A site that mixes long, positively charged arginines, small polar side chains and broad aromatic rings asks a binder to handle charge, hydrogen bonding and hydrophobic packing on one surface. Such a site, built from loops, strand residues and helices, was presented by a DUF2255 family protein from Flavobacteriaceae. Its partner here was a helical minibinder of 94 residues. All structures and effects on binding were computed, not measured, and may be mistaken.

Target sequence: MNTNEKFPADLYTYMKEHTLMEVKGGTTRPTFLKIWMVEVDGRVFARSWNKSERSWFTEFLRTGVGEIKYGDTIMKVKGKKIAAEDPVNPRISEAYLKKYNQPQNLPYAEGISKPEYFDYTMEFFPDPDNTV

Starting binder sequence: MSKLEQMKEIARELLEFMQKELEEHEKKKGEVLEYVSRLDYYIEVIEDLKALLKNDNEEEYLEELESIVRDAKPQIKSERVDELYNRFMEVKNQ

The predicted pose of the binder on its target:
Amino acid sequence: MNTNEKFPADLYTYMKEHTLMEVKGGTTRPTFLKIWMVEVDGRVFARSWNKSERSWFTEFLRTGVGEIKYGDTIMKVKGKKIAAEDPVNPRISEAYLKKYNQPQNLPYAEGISKPEYFDYTMEFFPDPDNTV
Amino acid sequence: MSKLEQMKEIARELLEFMQKELEEHEKKKGEVLEYVSRLDYYIEVIEDLKALLKNDNEEEYLEELESIVRDAKPQIKSERVDELYNRFMEVKNQ
């Protein structure tokens, strides 16, 4: 994956201004789910907090595709799992700690930053077939 | 009652449980990761169960319901989920 692939600027602005993004994994689910999402040098990532085999994360694993919703904008995305040993993982952890540093969020930002969550990390890319 | 009908009854009861859990957790306002992730889980399983209840293929039903209950048991620490899991296992072994 090329680190120069970029989302529209308003997605990055929205992510900086809001704690939650919304996702659907795959193509068949009716409901957008609220999740944490972070950015590292224009790359967009989310980690799955629940380790369920029935989650937005496992839908992306199964299908490779889904949607991100931010505000009133919906866009199609591709998702690729980040290998647990990928050197970007510590930077993703730093991004969580920086974005979710409010007192009520800090314990969870610390939790999702631990190595056990490196294997639950998805990277999102704009889907060339965006026709929304 | 057929194996498929017994599994549909289990799925309906699990659906009802998940809907009640979702409703209770929605009363908690916040953007805290634990609460939103738990809501996400209830929503996903509710949708899966609603889709499953429309399926009449016994083999597909068995595979999907087993996957759902085996995933739910460690995710939700509840006597109700344990009961439904055990009832499913009894039906599976018929």

The binder met the target through its second helix, the loop leading into it, and its third helix. Each variant carried one substitution and was compared with the incumbent, the best design up to that point, which at first was the starting sequence.

S67D replaced a serine on the binder's third helix that hydrogen-bonded to target Arg54. The substitution was predicted to be neutral, and serine stayed. The aspartate formed a salt bridge with the same arginine. Because binder Asp48 and Glu64 already paired with that residue, a further negative charge may have had little to add.

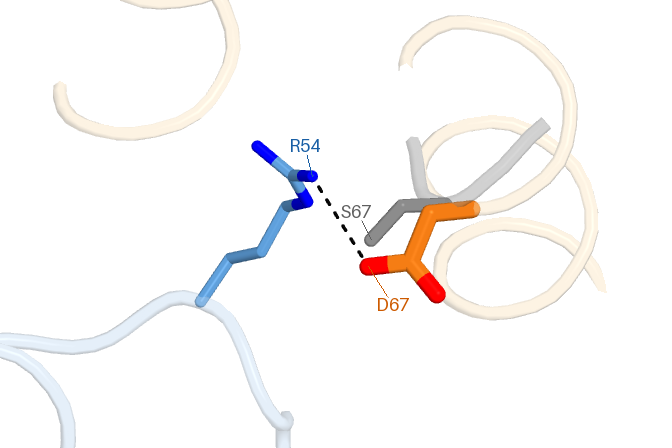
S67D beside target Arg54, with the old side chain in gray, the new one in orange and target residues in blue. The close-ups each come from a single predicted structure, whose polar contacts are dashed; the discussion ignores those that don't recur across predictions.

E47R reversed a charge on the binder's second helix, where the glutamate formed a salt bridge with target Arg29, rested against target Pro30 and hydrogen-bonded to the side chain and backbone of target Thr31. Predicted binding was much weaker, so the glutamate was kept. The variant could not be placed reliably on the target. An arginine would probably repel target Arg29, and it could not accept hydrogen bonds as the carboxylate did.

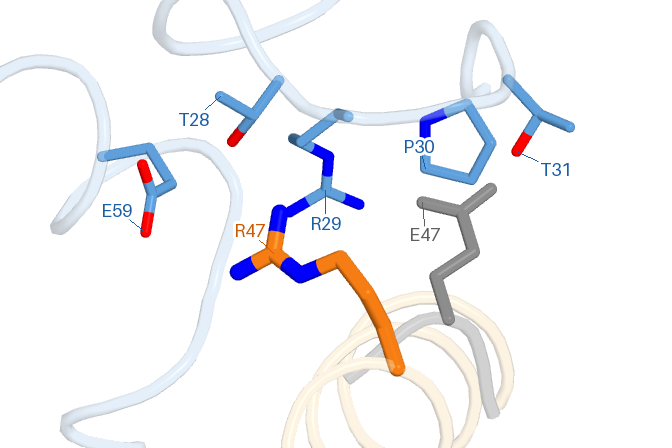
E47R with target Arg29, Pro30 and Thr31 among the surrounding residues.

I68Y put an aromatic ring in place of a third-helix isoleucine that lay against target Arg54. This was predicted to be strongly deleterious and was not retained. No trustworthy model of the complex emerged, but one plausible reading is that tyrosine was too bulky for the space beside the arginine.

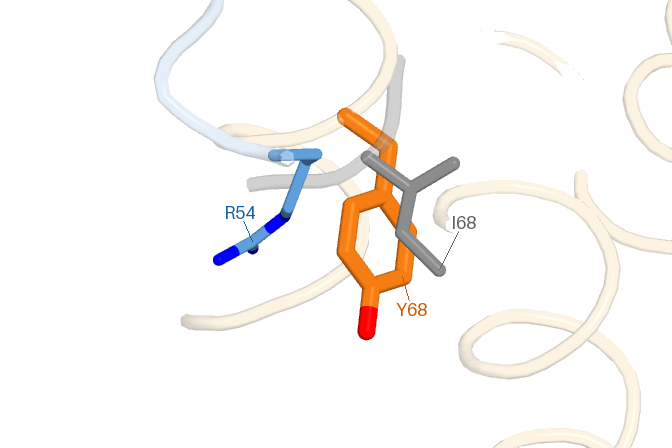
I68Y next to target Arg54.

D40K changed a second-helix aspartate that touched target Leu33 and hydrogen-bonded to the backbone of target Lys34. The substitution was expected to hurt, and the incumbent stood. The binding geometry was too uncertain to assign new contacts. A long, charged lysine may have been hard to accommodate so close to the target's strand.

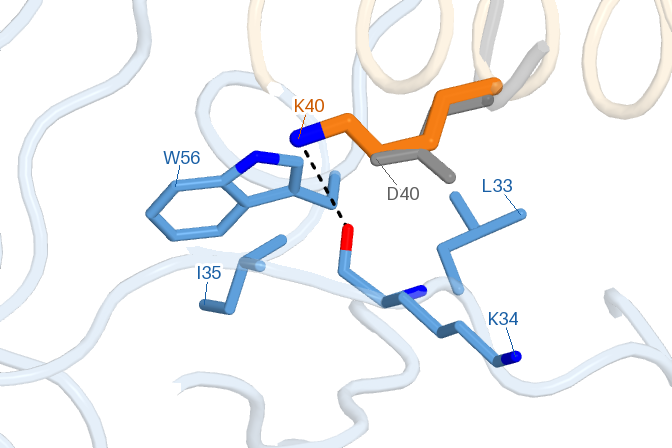
D40K with target Leu33, Lys34, Ile35 and Trp56.

D48N turned a second-helix aspartate, salt-bridged to target Arg29 and Arg54, into its uncharged amide. Predicted binding was reduced, and the variant was set aside. Its arrangement on the target was unresolved. Since asparagine is nearly the same size and shape as aspartate, the loss of negative charge between the arginines was the likeliest cause.

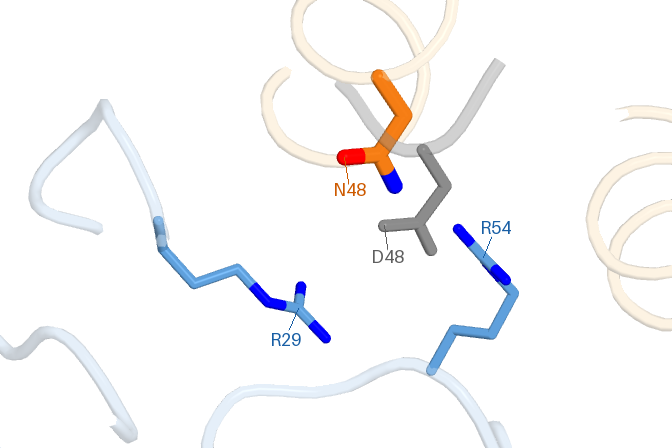
D48N with target Arg29 and Arg54.

E64A shortened a third-helix glutamate that formed a salt bridge with target Arg54. The change was predicted to be deleterious, so glutamate remained. The model gave no dependable placement, though alanine clearly cannot make an ion pair. Read alongside S67D, this suggested that keeping an existing acidic partner of the arginine mattered more than supplying a new one.

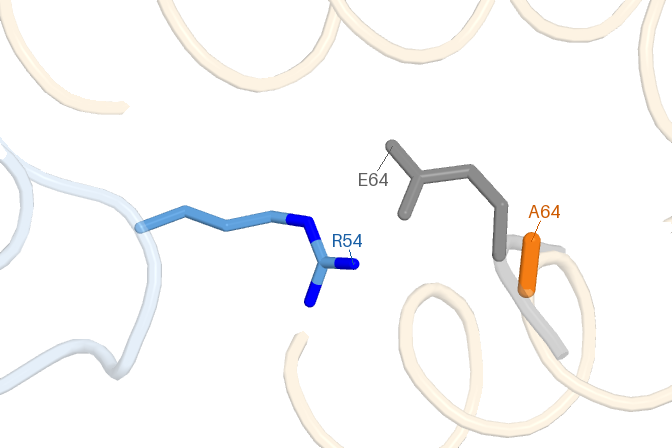
E64A near target Arg54.

D48E kept the charge of the binder aspartate that bridged target Arg29 and Arg54, while lengthening it by a methylene group. It was expected to hurt badly and was not carried forward. No bound structure could be assigned with confidence. Together with D48N, the result implied that this position needed both a negative charge and the short reach of aspartate.

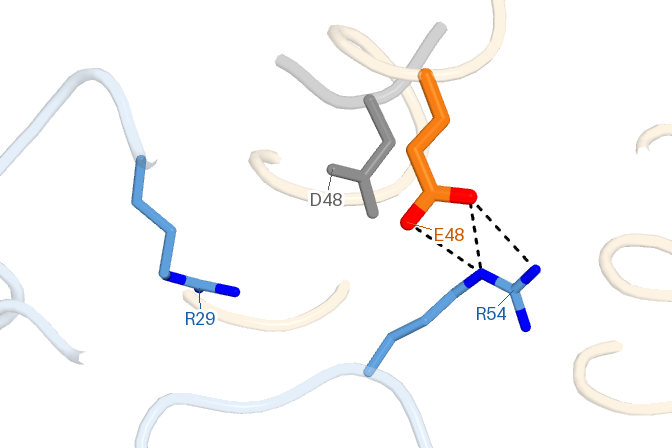
D48E shown with target Arg29 and Arg54.

I68E placed an acid where the binder's isoleucine had leaned on target Arg54. Predicted binding was greatly reduced, and isoleucine stayed. The variant's contacts remained uncertain, so a salt bridge could not be assumed. With tyrosine also disfavored, the position seemed to suit a compact aliphatic side chain, which could cushion the arginine and perhaps support the packing of the binder's own helices.

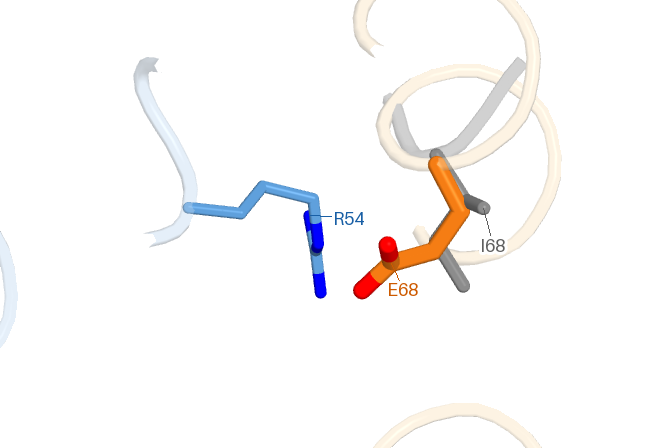
I68E near target Arg54, with the variant superimposed on the earlier design's pose.

E34D shortened a glutamate near the start of the binder's second helix, which hydrogen-bonded to target Trp49 and lay against target Tyr108. Predicted binding was essentially unchanged, and the incumbent was retained. Aspartate made the same contacts, suggesting that this aromatic part of the site could accept a carboxylate at either length.

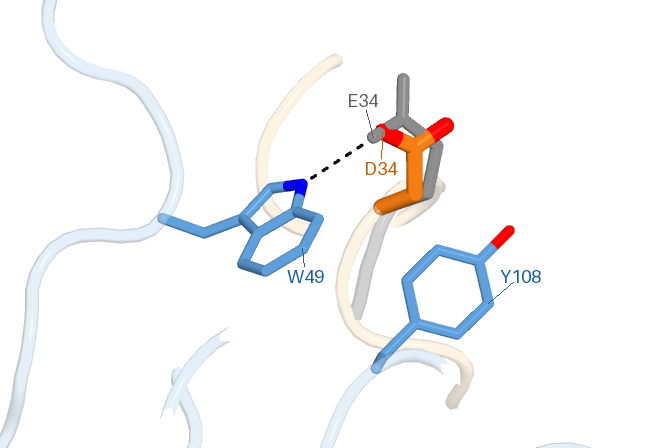
E34D with target Trp49 and Tyr108.

E44T introduced a short, uncharged, branched residue into the second helix. The glutamate had made a salt bridge and a backbone hydrogen bond with target Arg29, and had packed against target Arg29, Leu33 and Ser55. The substitution was predicted to be strongly beneficial, and this variant became the incumbent. Threonine kept the backbone hydrogen bond, gave up the salt bridge and sat against target Arg54 and Ser55.

Other contacts shifted with it. Binder Asp40 now touched target Ser55 and Trp56, and its hydrogen bond moved from the backbone of target Lys34 to that of Trp56. Binder Val32 lost touch with target Gln104, as did binder Asp71 with target Arg54. The smaller side chain may have let the helix settle against the target in a way that outweighed the lost ion pair.

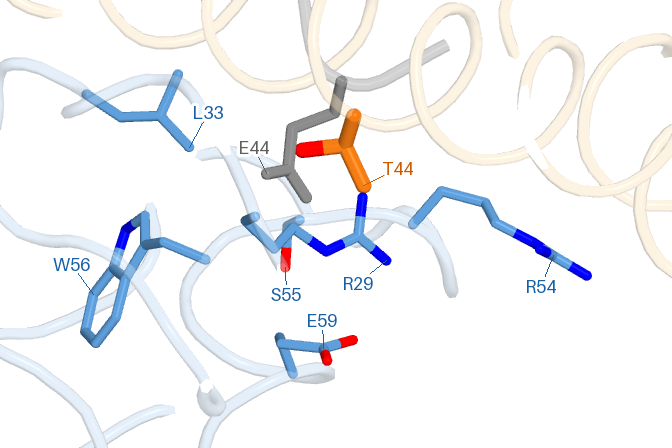
E44T among target Arg29, Leu33, Arg54, Ser55 and Trp56.

D48E was then made in the binder carrying Thr44, where the aspartate still paired with target Arg29 and Arg54. Predicted binding was again far weaker, and aspartate was kept. As before, the complex could not be modelled with any certainty. The apparent need for a short acid therefore held with either glutamate or threonine one helical turn away.

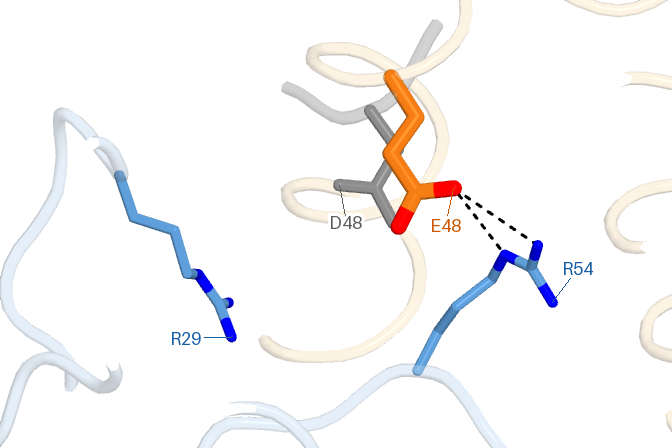
D48E in the Thr44 binder, with target Arg29 and Arg54.

D40A removed the binder carboxylate that now hydrogen-bonded to the backbone of target Trp56, from a residue touching target Leu33, Ser55 and Trp56. Predicted binding was greatly improved, making E44T+D40A the incumbent. Alanine contacted only target Leu33. Farther along, binder Glu31 gained packing against target Thr19 and a backbone hydrogen bond with target Trp36, and binder Leu33 reached target Ile112. Binder Tyr41 and Val45 drew away from target Arg54, and binder Thr44 from target Ser55. A likely explanation is that a methyl group fitted this close approach without crowding, and without the cost of stripping water from a charged group.

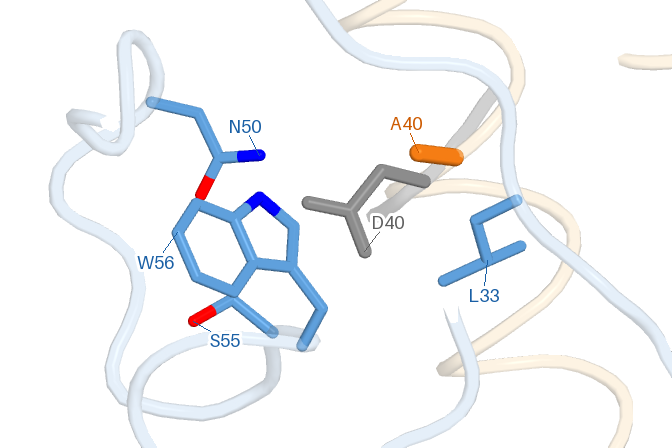
D40A with target Leu33, Asn50, Ser55 and Trp56.

A40I exchanged that alanine, whose only partner was target Leu33, for a larger, branched hydrophobic residue. It was predicted to be highly deleterious, and alanine stayed. Isoleucine reached target Ser55 and Trp56 as well as Leu33, and binder Val45 regained target Arg54. However, binder Glu31 lost its recently gained contacts with target Thr19 and Trp36, and binder Val36 parted from target Lys34. The added bulk may have levered the start of the helix and the preceding loop away from the target.

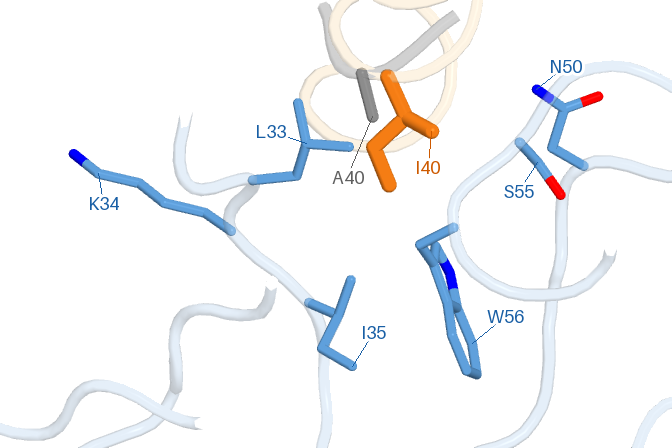
A40I with nearby target residues, including Leu33, Lys34, Ser55 and Trp56.

D71E lengthened a third-helix aspartate that touched and hydrogen-bonded to target Ser52 and also bonded to the backbone of target Glu53. The effect was predicted to be neutral, so the incumbent did not change. Glutamate preserved those interactions and added packing against target Glu53. Binder Ser37 gained a backbone hydrogen bond with target Asn50, while binder Gln75 lost contact with target Ser52. This loop seemed to accommodate either acid, with the gains and losses roughly cancelling.

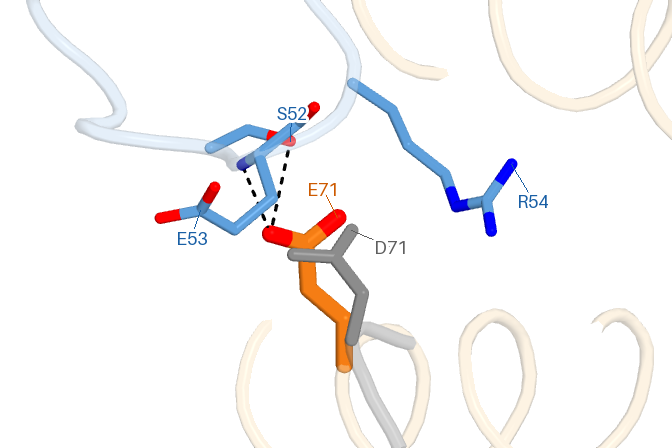
D71E alongside target Ser52, Glu53 and Arg54.

A40Y set a large aromatic side chain where the binder's alanine met target Leu33. Predicted binding was sharply reduced, and the variant was dropped. Tyrosine contacted target Val23, Leu33, Ile35 and Trp56, but binder Glu31 again lost its packing against target Thr19 and its backbone hydrogen bond with target Trp36. As with isoleucine, broader local contact apparently came at the expense of the overall fit.

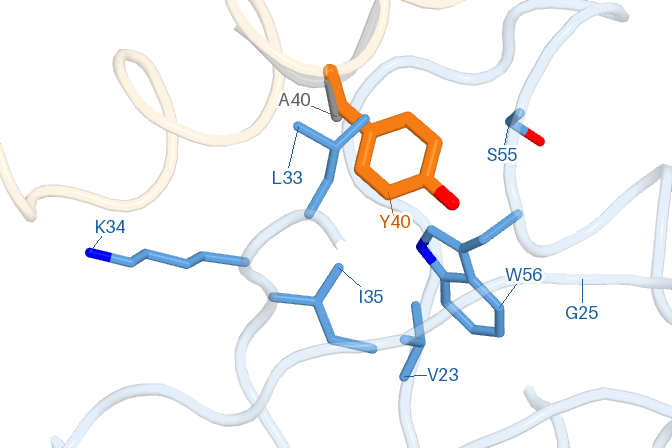
A40Y among target residues including Val23, Leu33, Ile35 and Trp56.

V36Y enlarged a second-helix valine that lay against target Leu20 and Lys34. This substitution was expected to help, and it joined the incumbent. Tyrosine kept the same partners, and binder Ser37 gained a hydrogen bond to the backbone of target Asn50, although binder Glu31 lost its contacts with target Thr19 and Leu20. The ring may have covered the leucine and the lysine's hydrocarbon stem more fully than valine could, but the contacts alone did not settle the reason.

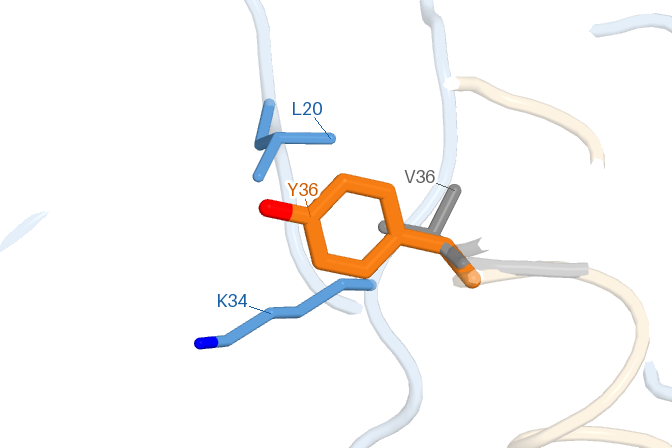
V36Y with target Leu20 and Lys34.

A40L, made in the binder carrying Tyr36, replaced the alanine resting on target Leu33 with leucine. It was expected to hurt considerably, and alanine was retained. Leucine touched target Trp56 in addition to Leu33. Because leucine is well suited to helices and, unlike isoleucine, does not branch next to the backbone, the result pointed to size as the difficulty shared by the larger residues here.

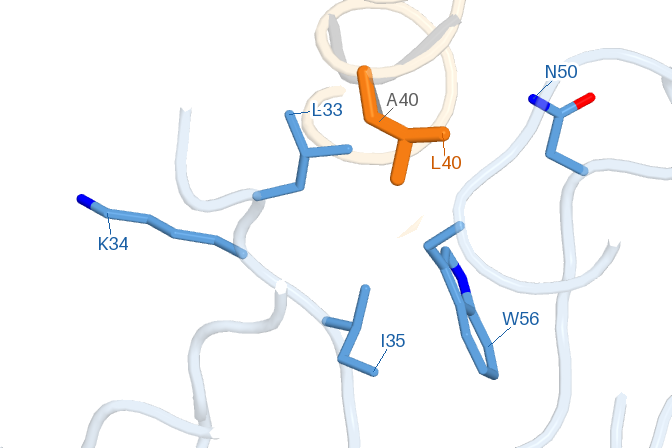
A40L with target Leu33, Lys34, Ile35, Asn50 and Trp56.

The best design overall was V36Y+D40A+E44T. Its predicted binding was much stronger than that of the starting binder, and its interface was modelled with confidence. The three substitutions lay on successive turns of one face of the second helix.

Final binder sequence: MSKLEQMKEIARELLEFMQKELEEHEKKKGEVLEYYSRLAYYITVIEDLKALLKNDNEEEYLEELESIVRDAKPQIKSERVDELYNRFMEVKNQ

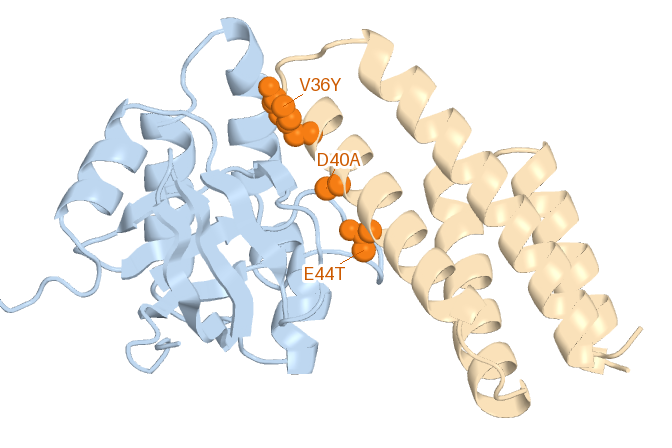
The whole final complex, with the target in pale blue, the binder in pale orange and the side chains that differ from the start as orange spheres.

For this target, the predictions favored precisely placed acids around its Arg29 and Arg54: binder Glu47 facing target Arg29 and Thr31, binder Asp48 between the arginines, and binder Glu64 facing target Arg54, with the compact, aliphatic binder Ile68 alongside. They disfavored reversing the charge at binder position 47, removing it at 48 or 64, lengthening the acid at 48, and putting tyrosine or glutamate at 68. There was more latitude at binder positions 34 and 71, which accepted either acid, and at 67, which accepted serine or aspartate.

Along the binder's second helix, the predictions favored matching size to the available room: tyrosine at 36 over target Leu20 and Lys34, alanine at 40 against target Leu33, and the short, uncharged threonine at 44. Binder Val32, Leu33 and Ile43 supplied further hydrophobic contact in the model, though they were never varied. Charged or bulky side chains at binder position 40 were best avoided, even when they touched more of the target.